The target is a Dabb family protein from Nocardia transvalensis, or possibly one domain of it: MSTLRQVMLCTWKPGTTQEQIQLVGERLTPDAPVHPGDQKHRIRSRCPVSTPNRSGPRRHAPPPNYDFAIVQDFANQQSYLAYRDHPAHQAIAEECFLPILAQAATIQFQLE

The starting design is a 64-residue minibinder: SKKEKLRKILDELVEEIKSFGFNVKEAEVEIKLFGKFAFLSAIARNEDGKVAEVLVDITDILED

A model of the two together, with the target as the first chain:
């Protein structure tokens, strides 16, 4: 029994607002969190700078400190592709996610 | 040139994938277009069946 997990870590463009970030979280999360037999989308925001930084919002190494994390579990790769290629998902990405996205890092792996 | 800029960005994406401790066996490049936005994607796979992808906005490089 394998679950396919995708973890996406995001860096936002300079000037991105908390309202824009919150909208991404709201739009990527289903309106009705009903998941009979479906894998629930888990969107977790770990913004280490939840308050304005006095010297700026930038972060420096040593760890890359991403601004946002999206964790999603799918029953299999086919379910992931159906979600990824669904026009409703693509529309949400174009409207609110991609305009503020500078860079993303994604890894997929099987849970066992 | 645009090719040189894209090559440099691709190399940086591959290095970022490696920084996850990901043992890259093969990688491929894809330009993803979403409306007015363009992203350069490096997609890597390893022997364990794990997949990693790193995307960066390259819209400004592709515009006139």
């Amino acid at each position: 029994m394998s679950t396919l997990r995708q973890v996406m870590l995001c860096t936002w463009k300079p000037g991105t607002t908390q309202e824009q970030i919150q909208l991404v979280g709201e739009r990527l999360t289903p309106d009705a969190p009903v998941h009979p037999g479906d894998q629930k989308h888990r969107i977790r925001s770990r913004c280490p700078v939840s308050t304005p930084n006095r010297s700026g919002p930038r972060r420096h190494a040593p760890p890359p400190n991403y601004d946002f994390a999206i964790v999603q579990d799918f029953a299999n790769q086919q379910s992931y592709l159906a979600y990824r290629d669904h026009p409703a998902h693509q529309a949400i990405a174009e409207e609110c996610f991609l305009p503020i996205l500078a860079q993303a890092a994604t890894i997929q792996f099987q849970l066992e | 040139s645009k090719k040189e800029k894209l090559r440099k960005i691709l190399d940086e994406l591959v290095e970022e994938i490696k920084s996850f401790g990901f043992n890259v066996k093969e990688a491929e490049v894809e330009i993803k277009l979403f409306g007015k936005f363009a992203f350069l994607s490096a997609i890597a796979r390893n022997e364990d069946g794990k997949v990693a992808e790193v995307l960066v906005d390259i819209t400004d490089i592709l515009e006139d």

The site centers on a target strand running from Ala102 to Phe109, with helical residues such as Leu98 and Pro99 and the loop residues Lys13, Tyr66 and Leu101 nearby. The binder's third strand pairs with that strand, backbone to backbone, and several binder phenylalanines lie against the surrounding surface. Every mutation is in the binder. Structures and outcomes alike are computed rather than measured, with each effect resting on how a modelled interface scores.

## Positions 55 and 56

We begin with Leu55 to Lys and Val56 to Thr. Leu55 forms a backbone hydrogen bond with target Ala104, and Val56 rests against target Gln103. The variant ranks better than the start and becomes the running best. Lys55 keeps the backbone bond and adds packing against Ala104, while Thr56 hydrogen-bonds to Gln103. A hydroxyl plausibly suits that polar neighbor, though either mutation could be responsible.

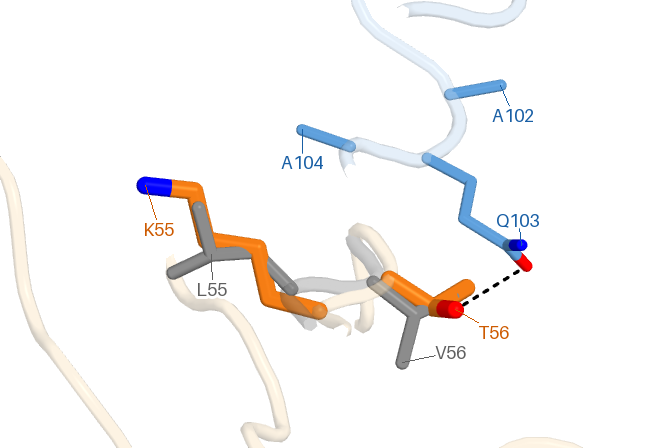
Leu55 to Lys and Val56 to Thr beside target Ala102, Gln103 and Ala104, with old side chains gray, new ones orange and the target blue. These views use one predicted model apiece and draw its polar contacts as dashes; only those that persist from model to model count as bonds in the text.

## Position 52

Ala52, which only grazes target Thr106 and Ile107, goes to Glu. Computed binding goes down. The glutamate reaches Ile107, but a carboxylate is probably a poor partner for that hydrocarbon side chain.

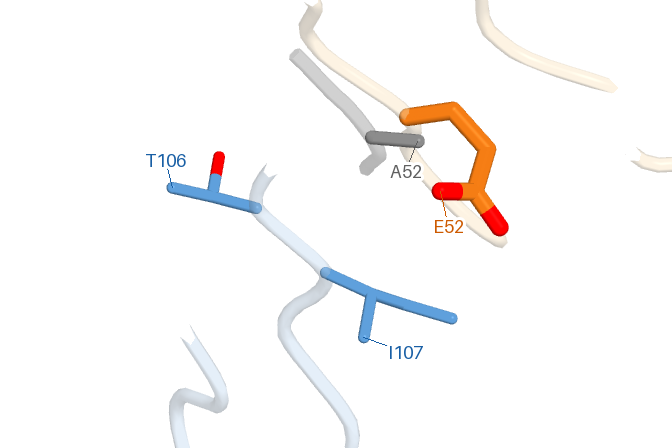
Ala52 to Glu near target Thr106 and Ile107.

## Positions 22 and 50

Next come Phe22 to Val, in a loop touching target Ile107, and Lys50 to Ser, on the third strand against target Phe109. The pair scores above the running best and replaces it. Ser50 still meets Phe109, whereas Val22 has no lasting contact. These contacts do not explain the gain.

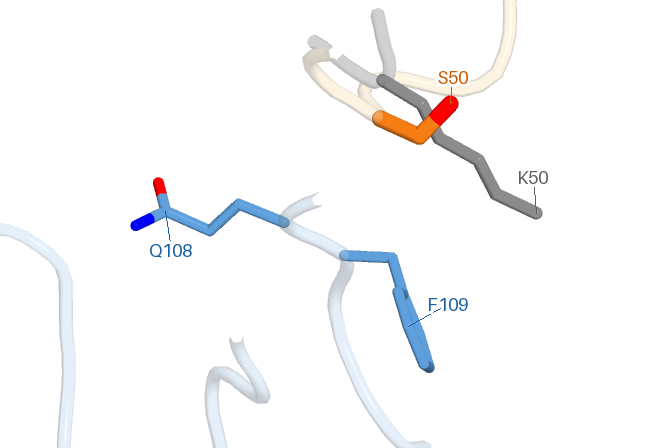
Lys50 to Ser with target Gln108 and Phe109.

## Position 17

Ile17 to Leu alters a first-helix residue that makes no regular contact with the target. Computed binding is essentially unchanged, and we keep Ile17. Leucine also stays clear of the interface.

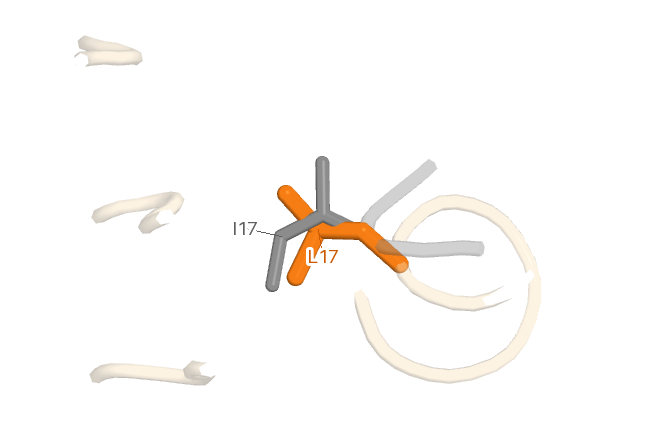
Ile17 to Leu, with no target residue close enough to draw.

## Positions 54 and 55

This variant combines Val54 to Leu with Lys55 to Asn. Val54 sits against target Gln103 and Ala105, and Lys55 against Ala104. It ranks worse. The backbone bond survives, but Leu54 loses Gln103 and Asn55 no longer packs against Ala104, so a looser fit may be the cause.

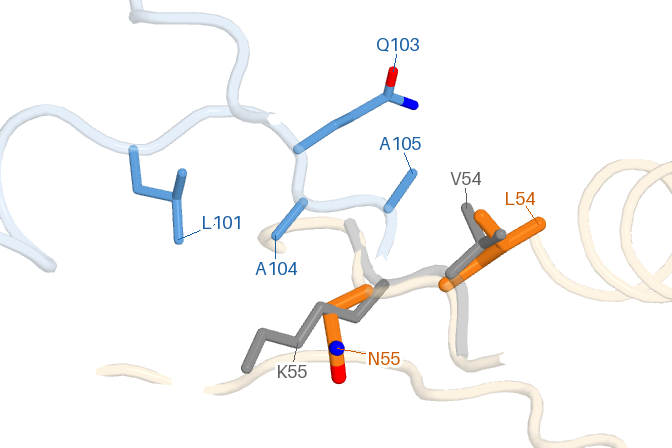
Val54 to Leu and Lys55 to Asn along target Leu101, Gln103, Ala104 and Ala105.

## Positions 16 and 53

Now we try Glu16 to Gln and Glu53 to Tyr. Glu16, in the first helix, hydrogen-bonds to target Tyr66, and Glu53 pairs through its backbone with target Thr106. The combination is predicted to weaken binding. Gln16 bonds to Gln103 instead, while Tyr53 keeps the pairing and leans on Thr106. Losing the Tyr66 bond or either negative charge could matter.

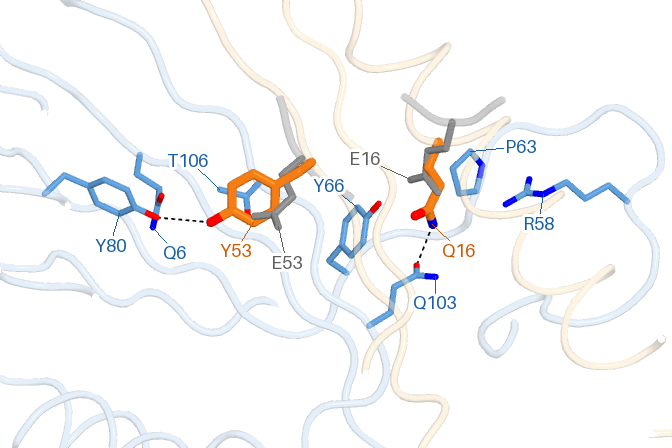
Glu16 to Gln and Glu53 to Tyr amid target residues including Tyr66, Tyr80, Gln103 and Thr106.

## Positions 37 and 54

Phe37 to Arg changes a second-strand ring that covers target Glu94, Leu98 and Pro99. With it comes Val54 to Phe, beside target Gln103 and Ala105. The variant scores far below the running best. Its pose is too uncertain to read, but a charge on a greasy patch and a ring in valine's space are both plausible liabilities.

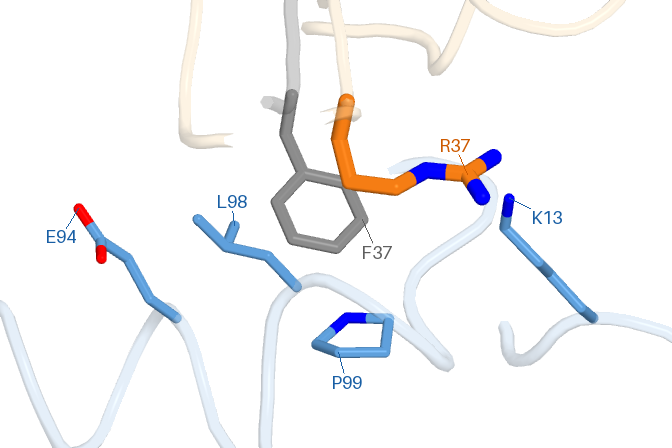
Phe37 to Arg near target Lys13, Glu94, Leu98 and Pro99.

## Positions 34 and 51

Here we have Phe34 to Val, on the first strand against target Leu98, and Val51 to Leu, whose backbone bonds to target Gln108. The result is predicted to destabilize the complex. Val34 touches Glu94 and Leu98, and Leu51 keeps the backbone bond, so the contacts offer no clear explanation.

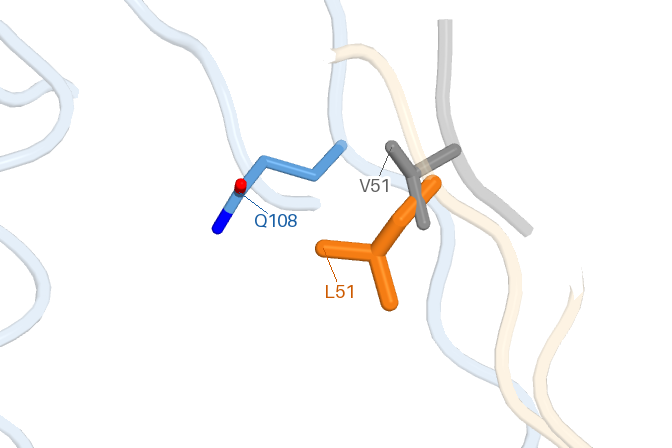
Val51 to Leu beside target Gln108.

## Positions 16 and 39

Glu16 to Met replaces the partner of target Tyr66, and Phe39 to Leu replaces a second-strand ring touching target Leu98 and Leu101. Computed binding falls. Met16 lies against Gln103 with no bond to Tyr66, and Leu39 reaches only Leu98. Either loss could account for the drop.

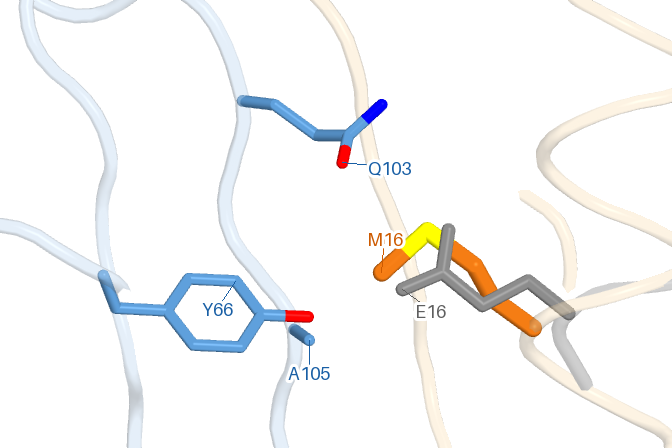
Glu16 to Met with target Tyr66, Gln103 and Ala105.

## Positions 39 and 54

We pair Phe39 to Ile with Val54 to Ile. The phenylalanine spans target Leu98 and Leu101, and the valine meets target Gln103 and Ala105. This ranks far worse. No reliable pose emerges, so we cannot say which contacts suffer.

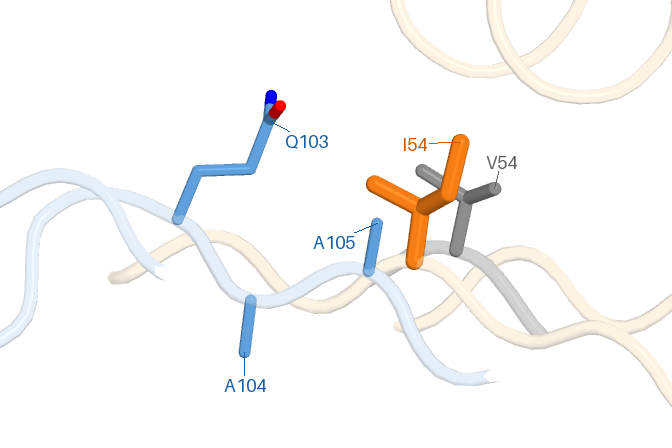
Val54 to Ile near target Gln103, Ala104 and Ala105.

## Position 54

Now Val54 to Ile comes alone, again facing target Gln103 and Ala105. It scores about level with the running best and is not adopted. Isoleucine keeps both contacts, although binder Glu16 loses its bond to target Tyr66. This points to Phe39 to Ile, alone or through the combination, as the previous variant's problem.

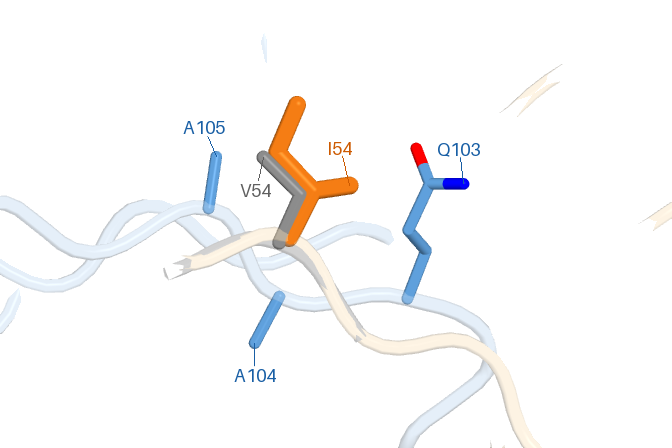
Val54 to Ile on its own, against target Gln103, Ala104 and Ala105.

## Positions 37 and 53

Take Phe37 to His, over target Glu94, Leu98 and Pro99, together with Glu53 to Asp, opposite target Thr106. Computed binding goes down sharply. His37 retains Leu98 and Pro99 but not Glu94, and Asp53 keeps the backbone bond. Histidine may be too polar here, and aspartate generally fits strands poorly, but their effects are not separated.

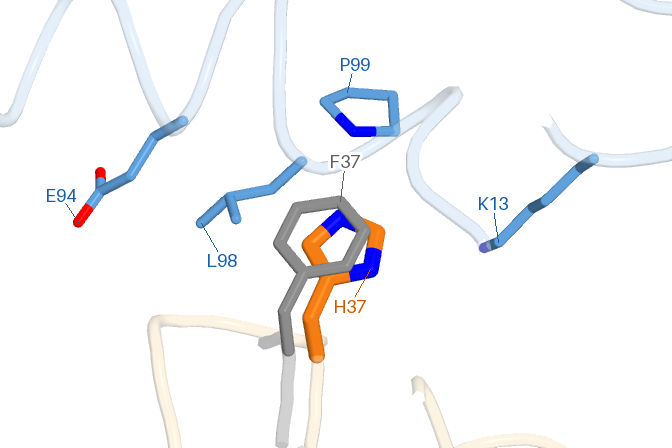
Phe37 to His near target Lys13, Glu94, Leu98 and Pro99.

## Positions 47 and 53

Glu47 to Lys changes a loop residue with no persistent target contact, and Glu53 to Tyr revisits the backbone partner of target Thr106. The variant is predicted to weaken binding greatly. Lys47 stays off the target, and Tyr53 again adds packing against Thr106. The contacts do not explain such a fall, though the shift toward positive charge might contribute.

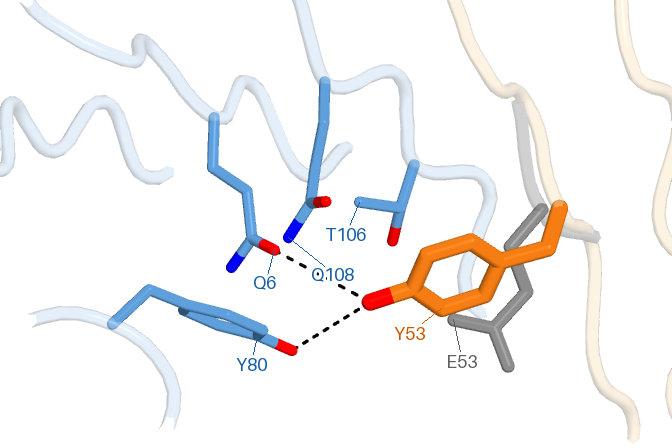
Glu53 to Tyr among target Gln6, Tyr80, Thr106 and Gln108.

## Position 53

Glu53 to Leu is a single mutation at the residue paired with target Thr106. It scores below the running best. The pairing persists, but binder Thr56 loses its hydrogen bond to target Gln103. The glutamate side chain therefore seems to matter, even though its evident contact is through the backbone.

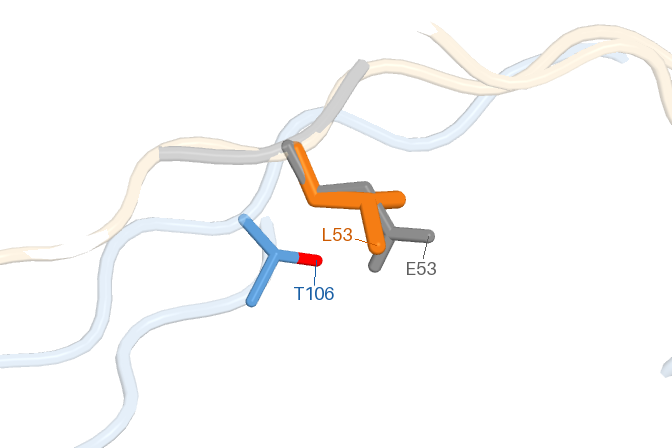
Glu53 to Leu opposite target Thr106.

## Position 22

Val22 to Phe restores the original loop residue, where valine makes no lasting target contact. This is predicted to strengthen binding, and it becomes the running best. Phe22 meets target Ile107 again, and binder Phe20 now joins it, probably burying that hydrophobic side chain more fully. By implication, the earlier gain came from Lys50 to Ser, despite the valine.

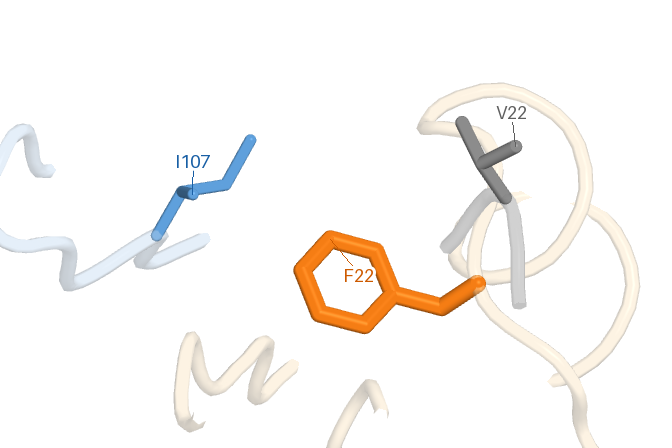
Val22 to Phe at target Ile107, with the old binder laid onto the new pose.

## Positions 11 and 37

Asp11 to Asn lies in the first helix, off the interface, while Phe37 to Tyr alters the ring on target Leu98 and Pro99. The variant ranks about the same, and neither mutation is kept. Asn11 remains out of contact and Tyr37 holds both partners, suggesting that a large ring works with or without a hydroxyl.

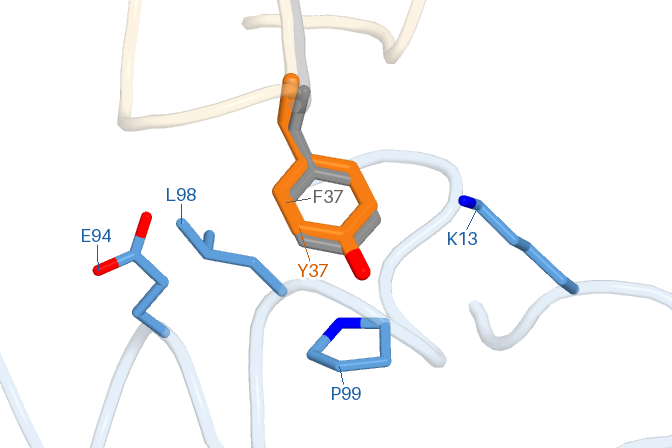
Phe37 to Tyr near target Lys13, Glu94, Leu98 and Pro99.

## Positions 37 and 56

Next are Phe37 to Ala, at target Leu98 and Pro99, and Thr56 to Glu, which in the running best only brushes target Ala102 and Gln103. Together they are predicted to destabilize the complex severely. Glu56 packs against Gln103 and hydrogen-bonds to it, but Ala37 falls out of contact. Binder Phe20 also loses Ile107 and binder Val54 loses Gln103, so the disturbance seems to spread.

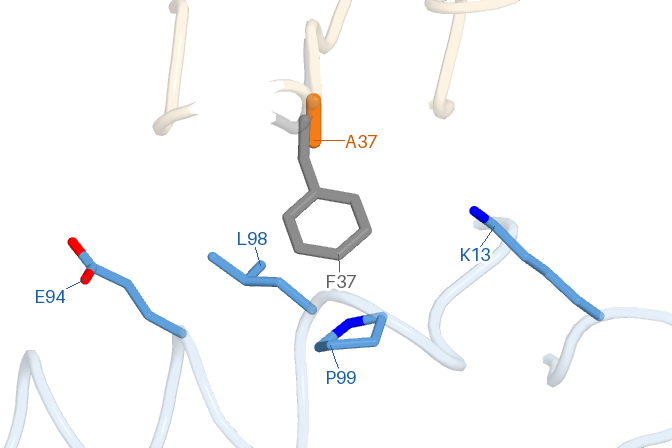
Phe37 to Ala, from the double mutation, near target Lys13, Glu94, Leu98 and Pro99.

## Positions 39 and 53

We combine Phe39 to Met, at target Leu98 and Leu101, with Glu53 to Arg, opposite target Thr106. The pair ranks worse. Met39 misses Leu101, and Arg53 keeps its backbone bond but brings positive charge near target Arg84. The backbone of target Ala102 gains a bond from binder Thr56 and loses one with binder Asp57. Lost packing and repulsion are both plausible causes, and a positive neighborhood would help explain the preference for Glu53.

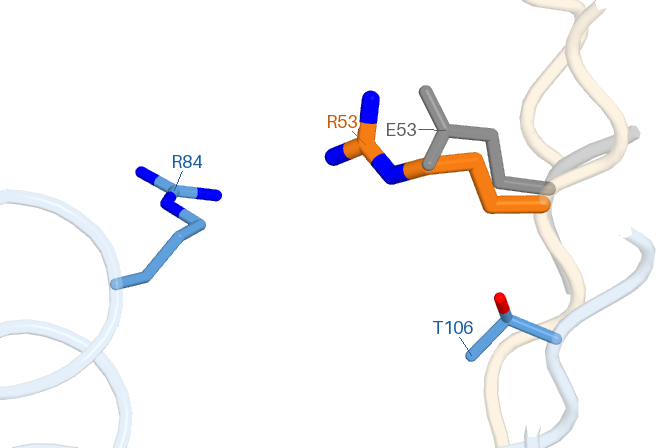
Glu53 to Arg with target Arg84 and Thr106.

## Position 37

Phe37 to Ala now comes by itself, removing the ring from target Leu98 and Pro99. Computed binding goes down. Alanine reaches neither residue, presumably leaving the patch uncovered. The drop is smaller than with Thr56 to Glu included, suggesting that mutation added harm despite its hydrogen bond.

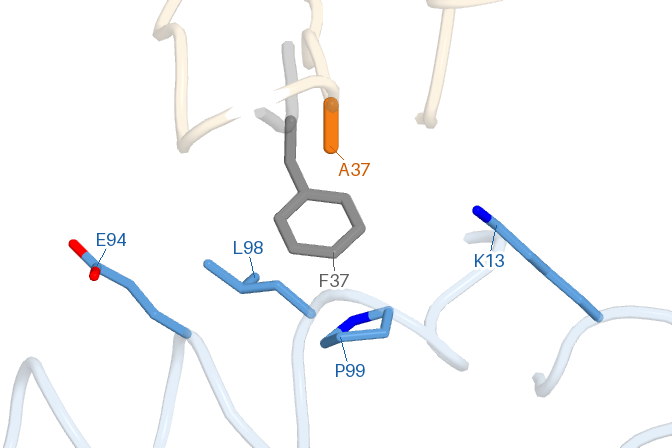
Phe37 to Ala on its own, near target Lys13, Glu94, Leu98 and Pro99.

## What this target wants

The overall best carries Lys50 to Ser, Leu55 to Lys and Val56 to Thr, with Phe22 restored. It ranks far better than the start, and its interface is predicted with confidence.

Its sequence is: SKKEKLRKILDELVEEIKSFGFNVKEAEVEIKLFGKFAFLSAIARNEDGSVAEVKTDITDILED

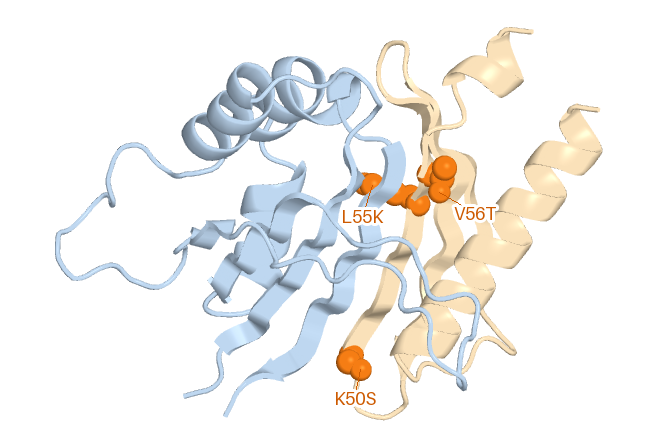
The final complex, with the target pale blue, the binder pale orange and side chains that differ from the start as orange spheres.

The predictions favor a binder strand whose positions 51, 53, 55 and 57 pair with the backbone of target Gln108, Thr106, Ala104 and Ala102. Along it they favor Ser50, a small Ala52, Glu53, Val or Ile at 54, and Lys55 with Thr56. Binder Asp57 forms a salt bridge with target Lys13 and binder Glu16 bonds to target Tyr66, though neither is mutated alone.

Beside that strand, the predictions favor large aromatic side chains: Phe20 and Phe22 over target Ile107, and Phe34, Phe37 and Phe39 around target Leu98, with Phe39 also reaching Leu101. The evidence is most direct at 22 and at 37, where tyrosine also appears tolerated.

They argue against shrinking those rings, placing a charge at 52, or replacing Glu53, since every variant that changes it scores lower. An added contact is no guarantee either, as several variants gain one and still rank worse.